User: A tyrosine on one strand of a bacterial peptide-methionine (R)-S-oxide reductase lies where two loops of this nanobody meet. What do edits to the nanobody do around that site?
Target: MKKDKEYWKKNLDKMSYEVLRNAATEMPFSGKYNMFFDNGLYKCKGCGNVLFDSKSKFDSGCGWPSFDECIKGSIIYKEDNSLNRKRTEILCSNCDGHLGHVFDDGPTETGLRYCVNSASLNFKKD
Starting nanobody: DVQLQESGGGLVQAGGSLRLSCAASGSTSFILAMGWWRQAPGKEREFVARISRGGRTTLADSVKGRFTISIDSAENTLALQMNRLKPEDTAVYYCFALNNGRYWGQGTQVTVSS

In silico complex, binder last:
């Protein structure tokens, strides 16, 4: 899915635009999905692509929504060498919107922690 | 999609050793972790070992000190070295990969005779 900058500015609130299109990070503990554990699906706020199932969500204590597994085919991974760290950036596979990063320090069976900005997500209750 | 092919299974006597391999092909440019699960007859599939893209390894308590997991990142080939095998290690061993979801191999039989 390809759209120009004006489409995204028109269709997204400011924080979601900055996260999805400019790779901003919301402040820790500020996002509405940080301590939110209702059953349902998490979709890309930019394009509606289904990204995570609530069954994969866990409390990491890190201040951002955390998931231990993504929906099959939903994520693009990119190396991110910013901030003097080697991190793996995660993007929506449909619109290339920035979601956050994935780490290998997760406590569950996958060992993964998808650390995602709430501003990049819309939740759909079951 | 990622395709996984296990090899190296077989019959071995208790106390012996066996080395499993798993070759990954297809869309392998960004595999976050690879590992092994096993399933004995009549039991649920259980975690054995995992190695992340960054080299972090995790082993199940039941195999710590006996099994070693490694990956040849140039060949996308996963290995499980199994030493001091016991009859209770008898199972089908499945390679798995984490990318955009979980991908499973077809499994390779390991049988440890007493």
């Amino acid at each position: 899915m390809k759209k120009d900058k004006e489409y995204w500015k028109k269709n997204l609130d400011k924080m979601s635009y900055e996260v999805l299109r400019n790779a901003a990070t919301e402040m820790p503990f500020s996002g509405k999905y940080n301590m939110f554990f209702d059953n349902g699906l998490y979709k890309c706020k930019g394009c509606g692509n289904v990204l995570f199932d609530s069954k994969s969500k866990f409390d990491s204590g890190c201040g951002w929504p955390s998931f231990d597994e993504c929906i099959k085919g939903s994520i693009i991974y990119k190396e991110d060498n910013s901030l003097n760290r080697k991190r793996t950036e995660i993007l929506c596979s449909n619109c290339d919107g920035h979601l956050g990063h994935v780490f290998d320090d997760g406590p569950t069976e996958t060992g993964l922690r998808y650390c995602v900005n709430s501003a990049s997500l819309n939740f759909k209750k079951d | 999609d990622v395709q996984l092919q296990e090899s190296g299974g077989g019959l071995v006597q208790a106390g012996g050793s066996l080395r499993l391999s798993c070759a990954a092909s297809g869309s392998t440019s960004f595999i976050l972790a690879m590992g092994w699960w096993r399933q004995a007859p009549g039991k649920e599939r259980e975690f054995v070992a995992r190695i992340s893209r960054g080299g972090r390894t995790t082993l199940a308590d039941s195999v710590k000190g006996r099994f070693t997991i490694s990956i040849d990142s140039a060949e996308n080939t996963l290995a499980l070295q199994m030493n001091r095998l016991k009859p209770e290690d008898t199972a089908v061993y499945y390679c798995f990969a984490l990318n955009n979801g979980r991908y499973w191999g077809q499994g390779t039989q390991v049988t440890v005779s007493s």

Advisor: That is the target's Tyr77, numbering each chain sequentially rather than by an antibody scheme. All structures and binding changes here are computed, not observed. Each variant is compared with the template, the best design so far.

User: What does R50Y do in CDR2?

Advisor: It gives a large predicted loss. The nanobody's Arg50 hydrogen-bonds to the backbone of target Glu109 and Thr110 and rests against Thr110. With tyrosine, no reliable pose emerges; a rigid ring probably cannot reproduce those bonds.

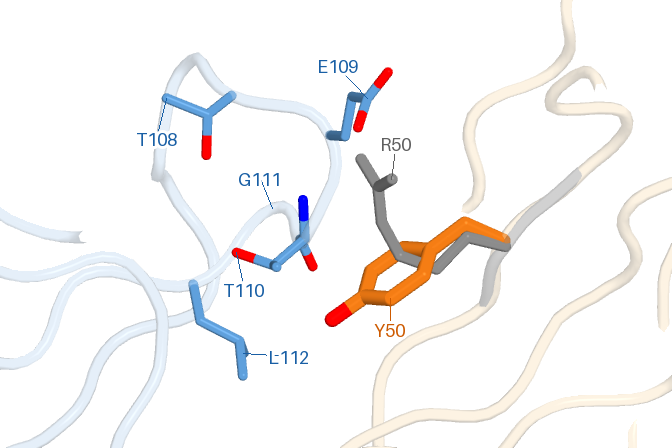
R50Y laid onto the earlier design's pose near target Glu109 and Thr110, with the old side chain gray, the new one orange and target residues blue. Here and below, any dashes link polar atoms that lie close in one sampled model; only those that persist from model to model count as bonds in the text.

User: And R53E, in the same loop?

Advisor: Predicted binding is weaker. Arg53 has no steady contact, yet the variant's placement becomes uncertain. The new negative charge may be repelled by the target's nearby Glu79.

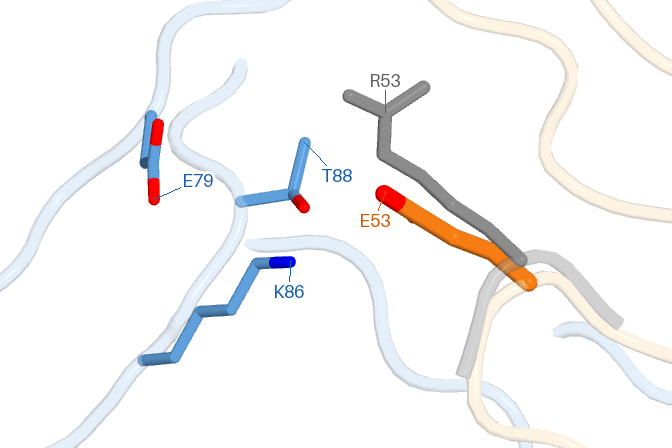
R53E beside target Glu79, Lys86 and Thr88.

User: How about G101E in CDR3?

Advisor: It is predicted to weaken binding. Gly101 only grazes target Cys70 and Lys72, and glutamate leaves the pose unresolved. The loop may need glycine's smallness or flexibility.

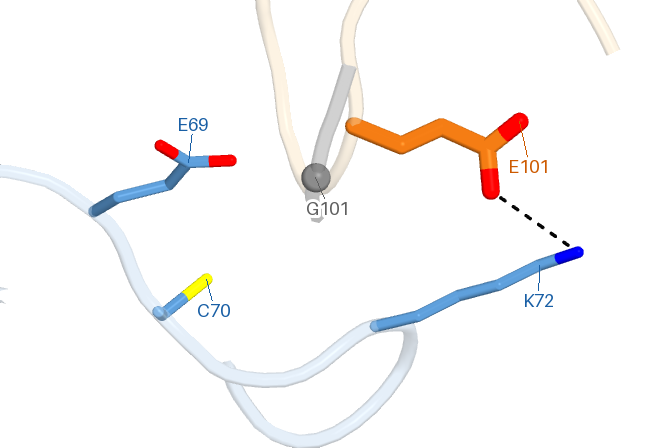
G101E near target Glu69, Cys70 and Lys72.

User: What about F30Q in CDR1?

Advisor: That is computed to be unfavorable. Phe30 lies across target Tyr77, Lys78, Glu79 and Thr88. Glutamine yields no dependable pose, perhaps because it lacks a broad nonpolar face to cover them.

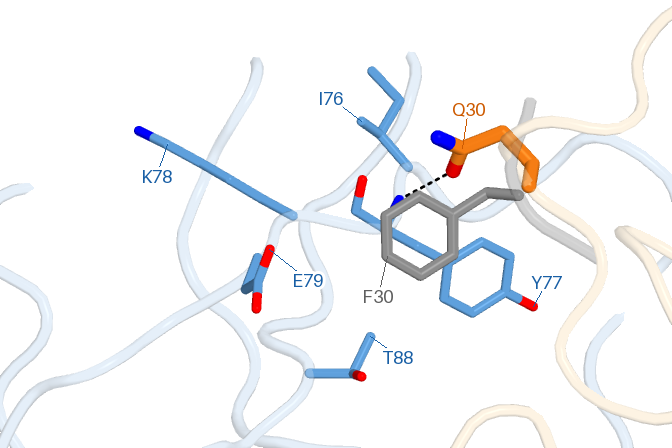
F30Q by target Tyr77, Lys78, Glu79 and Thr88.

User: Back in CDR2, R56Y?

Advisor: The variant is predicted to bind worse. Arg56 sits against target Asp104, forming a salt bridge and a hydrogen bond to its backbone. Neutral tyrosine cannot pair charges, which may explain why its pose is uncertain.

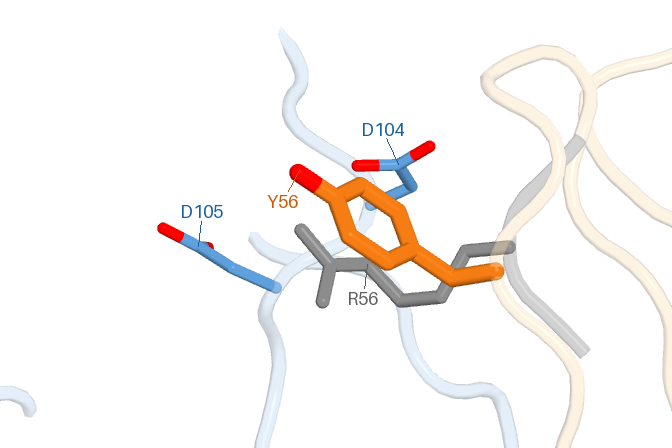
R56Y next to target Asp104 and Asp105.

User: What happens with Y103F in CDR3?

Advisor: Predicted binding is essentially unchanged, so the template keeps tyrosine. Either ring leans on target Lys72, suggesting that the hydroxyl adds little.

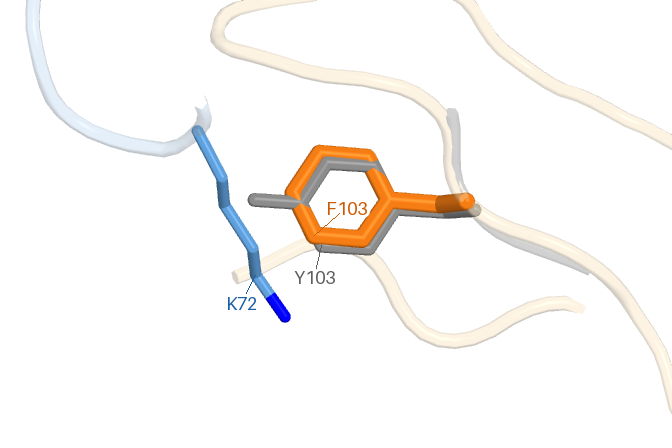
Y103F with target Lys72.

User: And R53K?

Advisor: It is computed to be about neutral and is not kept. Lysine brushes target Thr88, and the nanobody's Arg50 picks up contact with target Gly111. Preserving the positive charge seems to be enough here.

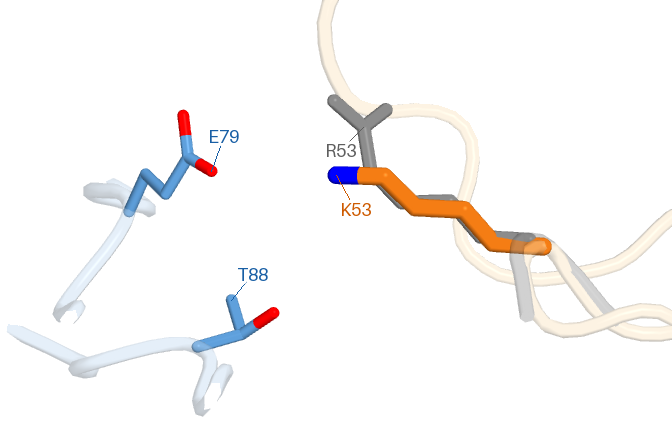
R53K near target Glu79 and Thr88.

User: What does G101R do?

Advisor: Predicted binding is far weaker. Glycine's light touch on target Cys70 and Lys72 gives way to an unsettled pose. Since both charges fare poorly here, crowding or backbone strain is a likelier cause than charge alone.

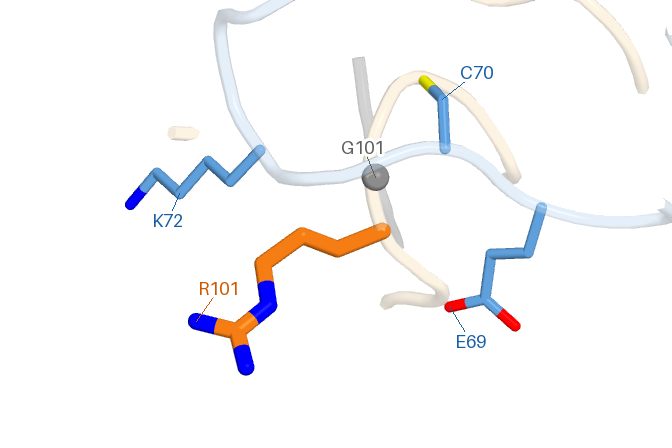
G101R near target Glu69, Cys70 and Lys72.

User: How does L32G fare in CDR1?

Advisor: It brings a predicted loss. Leu32 nestles among target Tyr77, Val102 and Leu112. Glycine presumably leaves that hydrophobic patch uncovered, and the variant cannot be placed reliably.

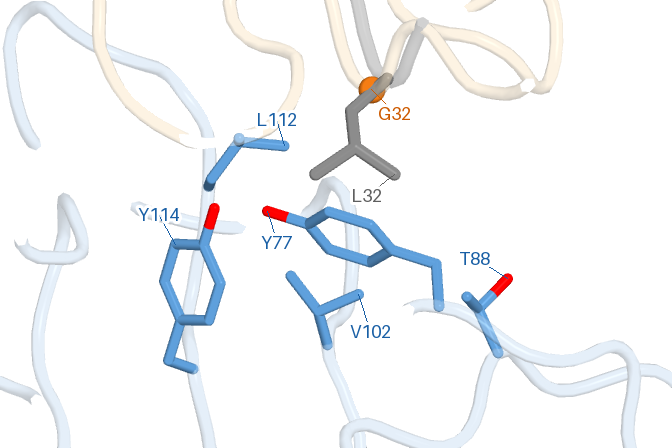
L32G among target Tyr77, Val102 and Leu112.

User: And F30H?

Advisor: It is predicted to weaken binding. Phenylalanine's contacts with target Tyr77 through Glu79 and Thr88 give way to an uncertain pose. Histidine is aromatic but smaller and more polar, so this and glutamine both point to a preference for a hydrophobic ring.

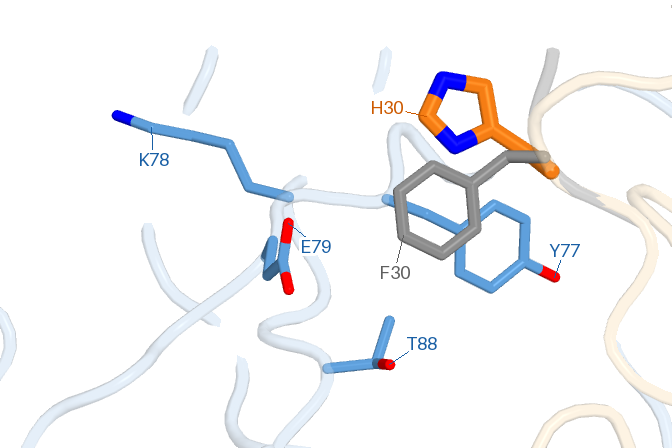
F30H by target Tyr77, Lys78, Glu79 and Thr88.

User: Next door, what about S29D?

Advisor: That gives a predicted gain and becomes the template. Neither serine nor aspartate steadily touches the target, so the contacts do not explain it.

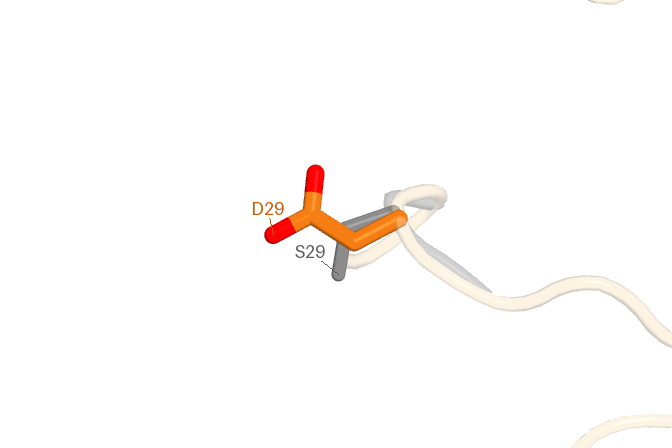
S29D, with no target residue close enough to be drawn.

User: What does A33V do, also in CDR1?

Advisor: It is predicted to strengthen binding, and joins S29D in the template. Alanine makes no lasting contact, whereas valine reaches target Leu112. Its extra methyl groups probably extend the hydrophobic packing beside the nanobody's Leu32.

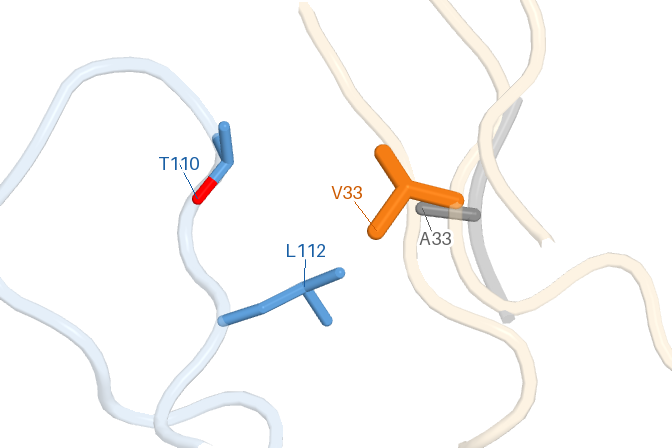
A33V next to target Thr110 and Leu112.

User: How about R102N in CDR3?

Advisor: The variant is predicted to bind much worse. The nanobody's Arg102 forms a salt bridge with target Glu69. Asparagine is short and uncharged, and no trustworthy pose remains, suggesting that this pair anchors the loop.

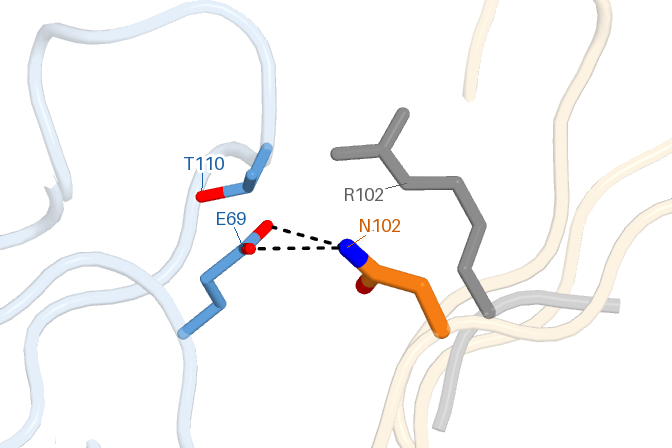
R102N near target Glu69 and Thr110.

User: And R53I?

Advisor: Predicted binding is weaker. In the current template, Arg53 forms a salt bridge with target Glu79, which it lacked at the start. Isoleucine loses it and finds no steady contact in exchange.

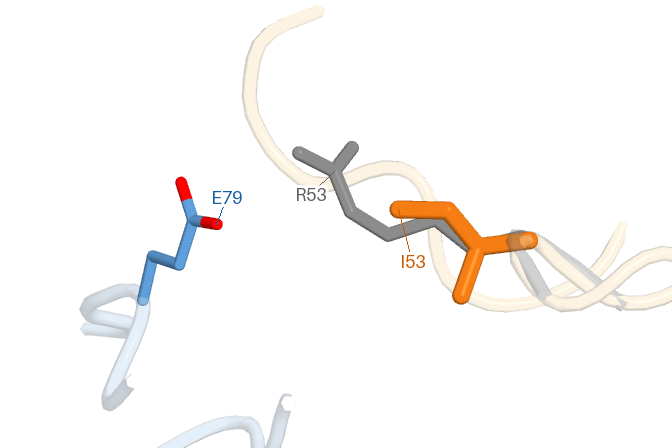
R53I beside target Glu79.

User: What about R53Q?

Advisor: It is computed to be unfavorable. Glutamine gives up the bridge to target Glu79 and merely skims Thr88. Polarity apparently does not substitute for charge.

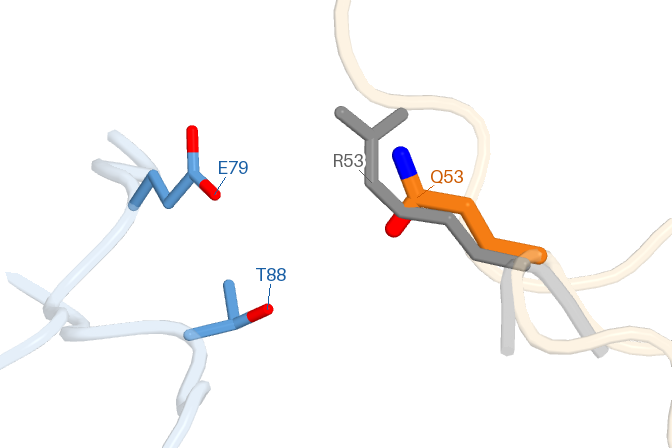
R53Q near target Glu79 and Thr88.

User: What happens with N99K in CDR3?

Advisor: This variant is predicted to bind better and becomes the template. Lys99 keeps asparagine's backbone hydrogen bond to target Tyr77. Elsewhere, the nanobody's Arg102 gains a salt bridge with target Glu109, while its Asn100 loses a hydrogen bond to the backbone of target Ile75. The benefit may therefore be indirect, through a shift of the loop.

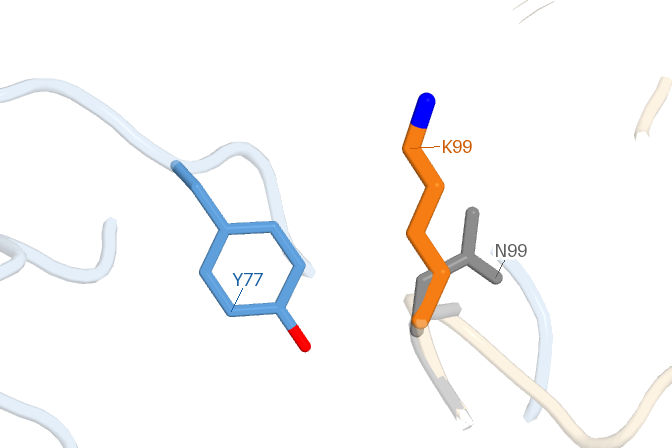
N99K with target Tyr77.

User: And R53N?

Advisor: It causes a large predicted loss. Asparagine makes no steady contact, so the bridge to target Glu79 disappears, as does the one from the nanobody's Arg102 to target Glu109. Of the replacements at position 53, only lysine holds level, consistent with a need for positive charge.

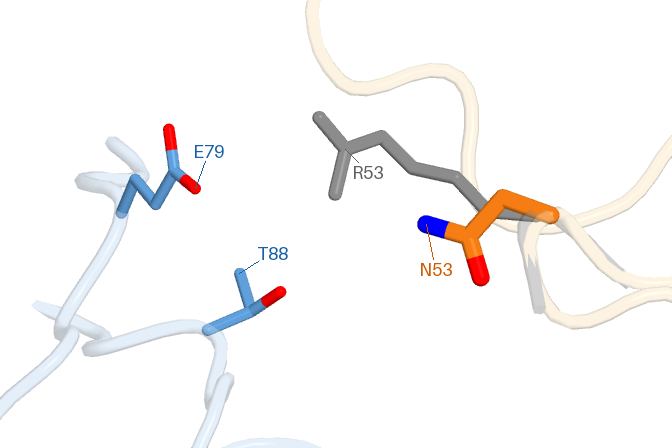
R53N near target Glu79 and Thr88.

User: What does L32F do?

Advisor: Predicted binding is much weaker. Phenylalanine keeps leucine's contacts with target Tyr77, Val102 and Leu112 and adds Thr88, while the nanobody's Tyr103 regains contact with target Lys72. However, its Arg56 loses both packing and salt bridge with target Asp104. The larger ring may nudge the nanobody out of position; together with glycine's result, this suggests that leucine's size suits the patch.

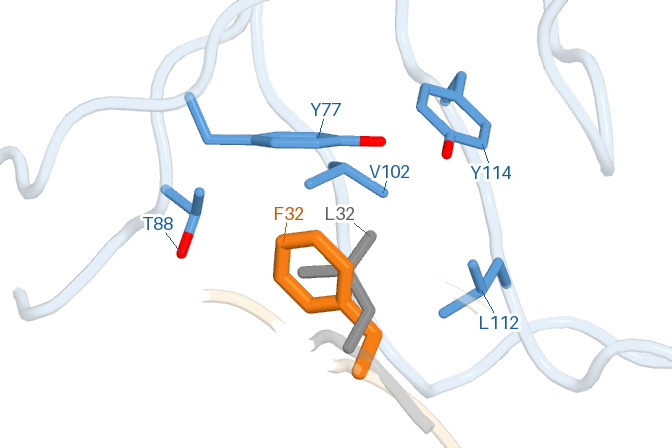
L32F among target Tyr77, Thr88, Val102 and Leu112.

User: Which design is best overall?

Advisor: The one carrying S29D/A33V/N99K, with a confidently modelled interface and far stronger predicted binding than the start.
Final nanobody: DVQLQESGGGLVQAGGSLRLSCAASGSTDFILVMGWWRQAPGKEREFVARISRGGRTTLADSVKGRFTISIDSAENTLALQMNRLKPEDTAVYYCFALKNGRYWGQGTQVTVSS

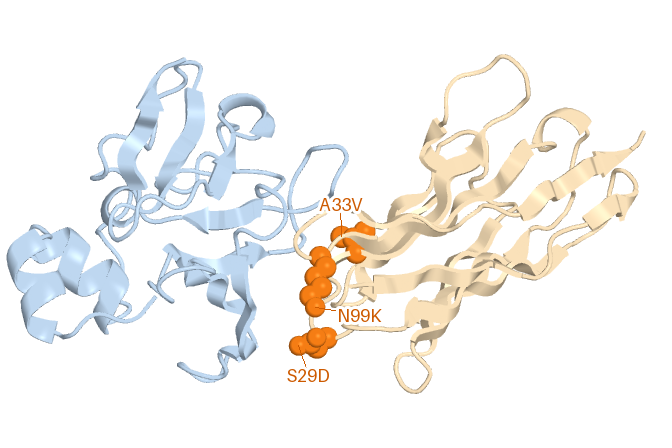
The final complex, with the target pale blue, the nanobody pale orange and the side chains changed by S29D/A33V/N99K as orange spheres.

User: So what does this target want from a binder?

Advisor: The predictions favor a fitted hydrophobic core surrounded by positive charges. In CDR1, Phe30 covers the target strand around Tyr77, Leu32 fills the patch formed by target Tyr77, Val102 and Leu112, and Val33 adds packing against Leu112.

Around that core, they favor nanobody arginines at 53, 56 and 102, facing target Glu79, Asp104 and the Glu69 and Glu109 pair respectively, with Arg50 bonding to the backbone of target Glu109. Lysine is tolerated at 53, though tested only in the starting design. Asp29 and Lys99 are also favored, for less clear reasons, and position 103 accepts tyrosine or phenylalanine.

The predictions argue against neutral replacements for those arginines, an acid at 53, polar side chains at 30, bulky charged residues in place of Gly101, and either removing or enlarging the side chain of Leu32.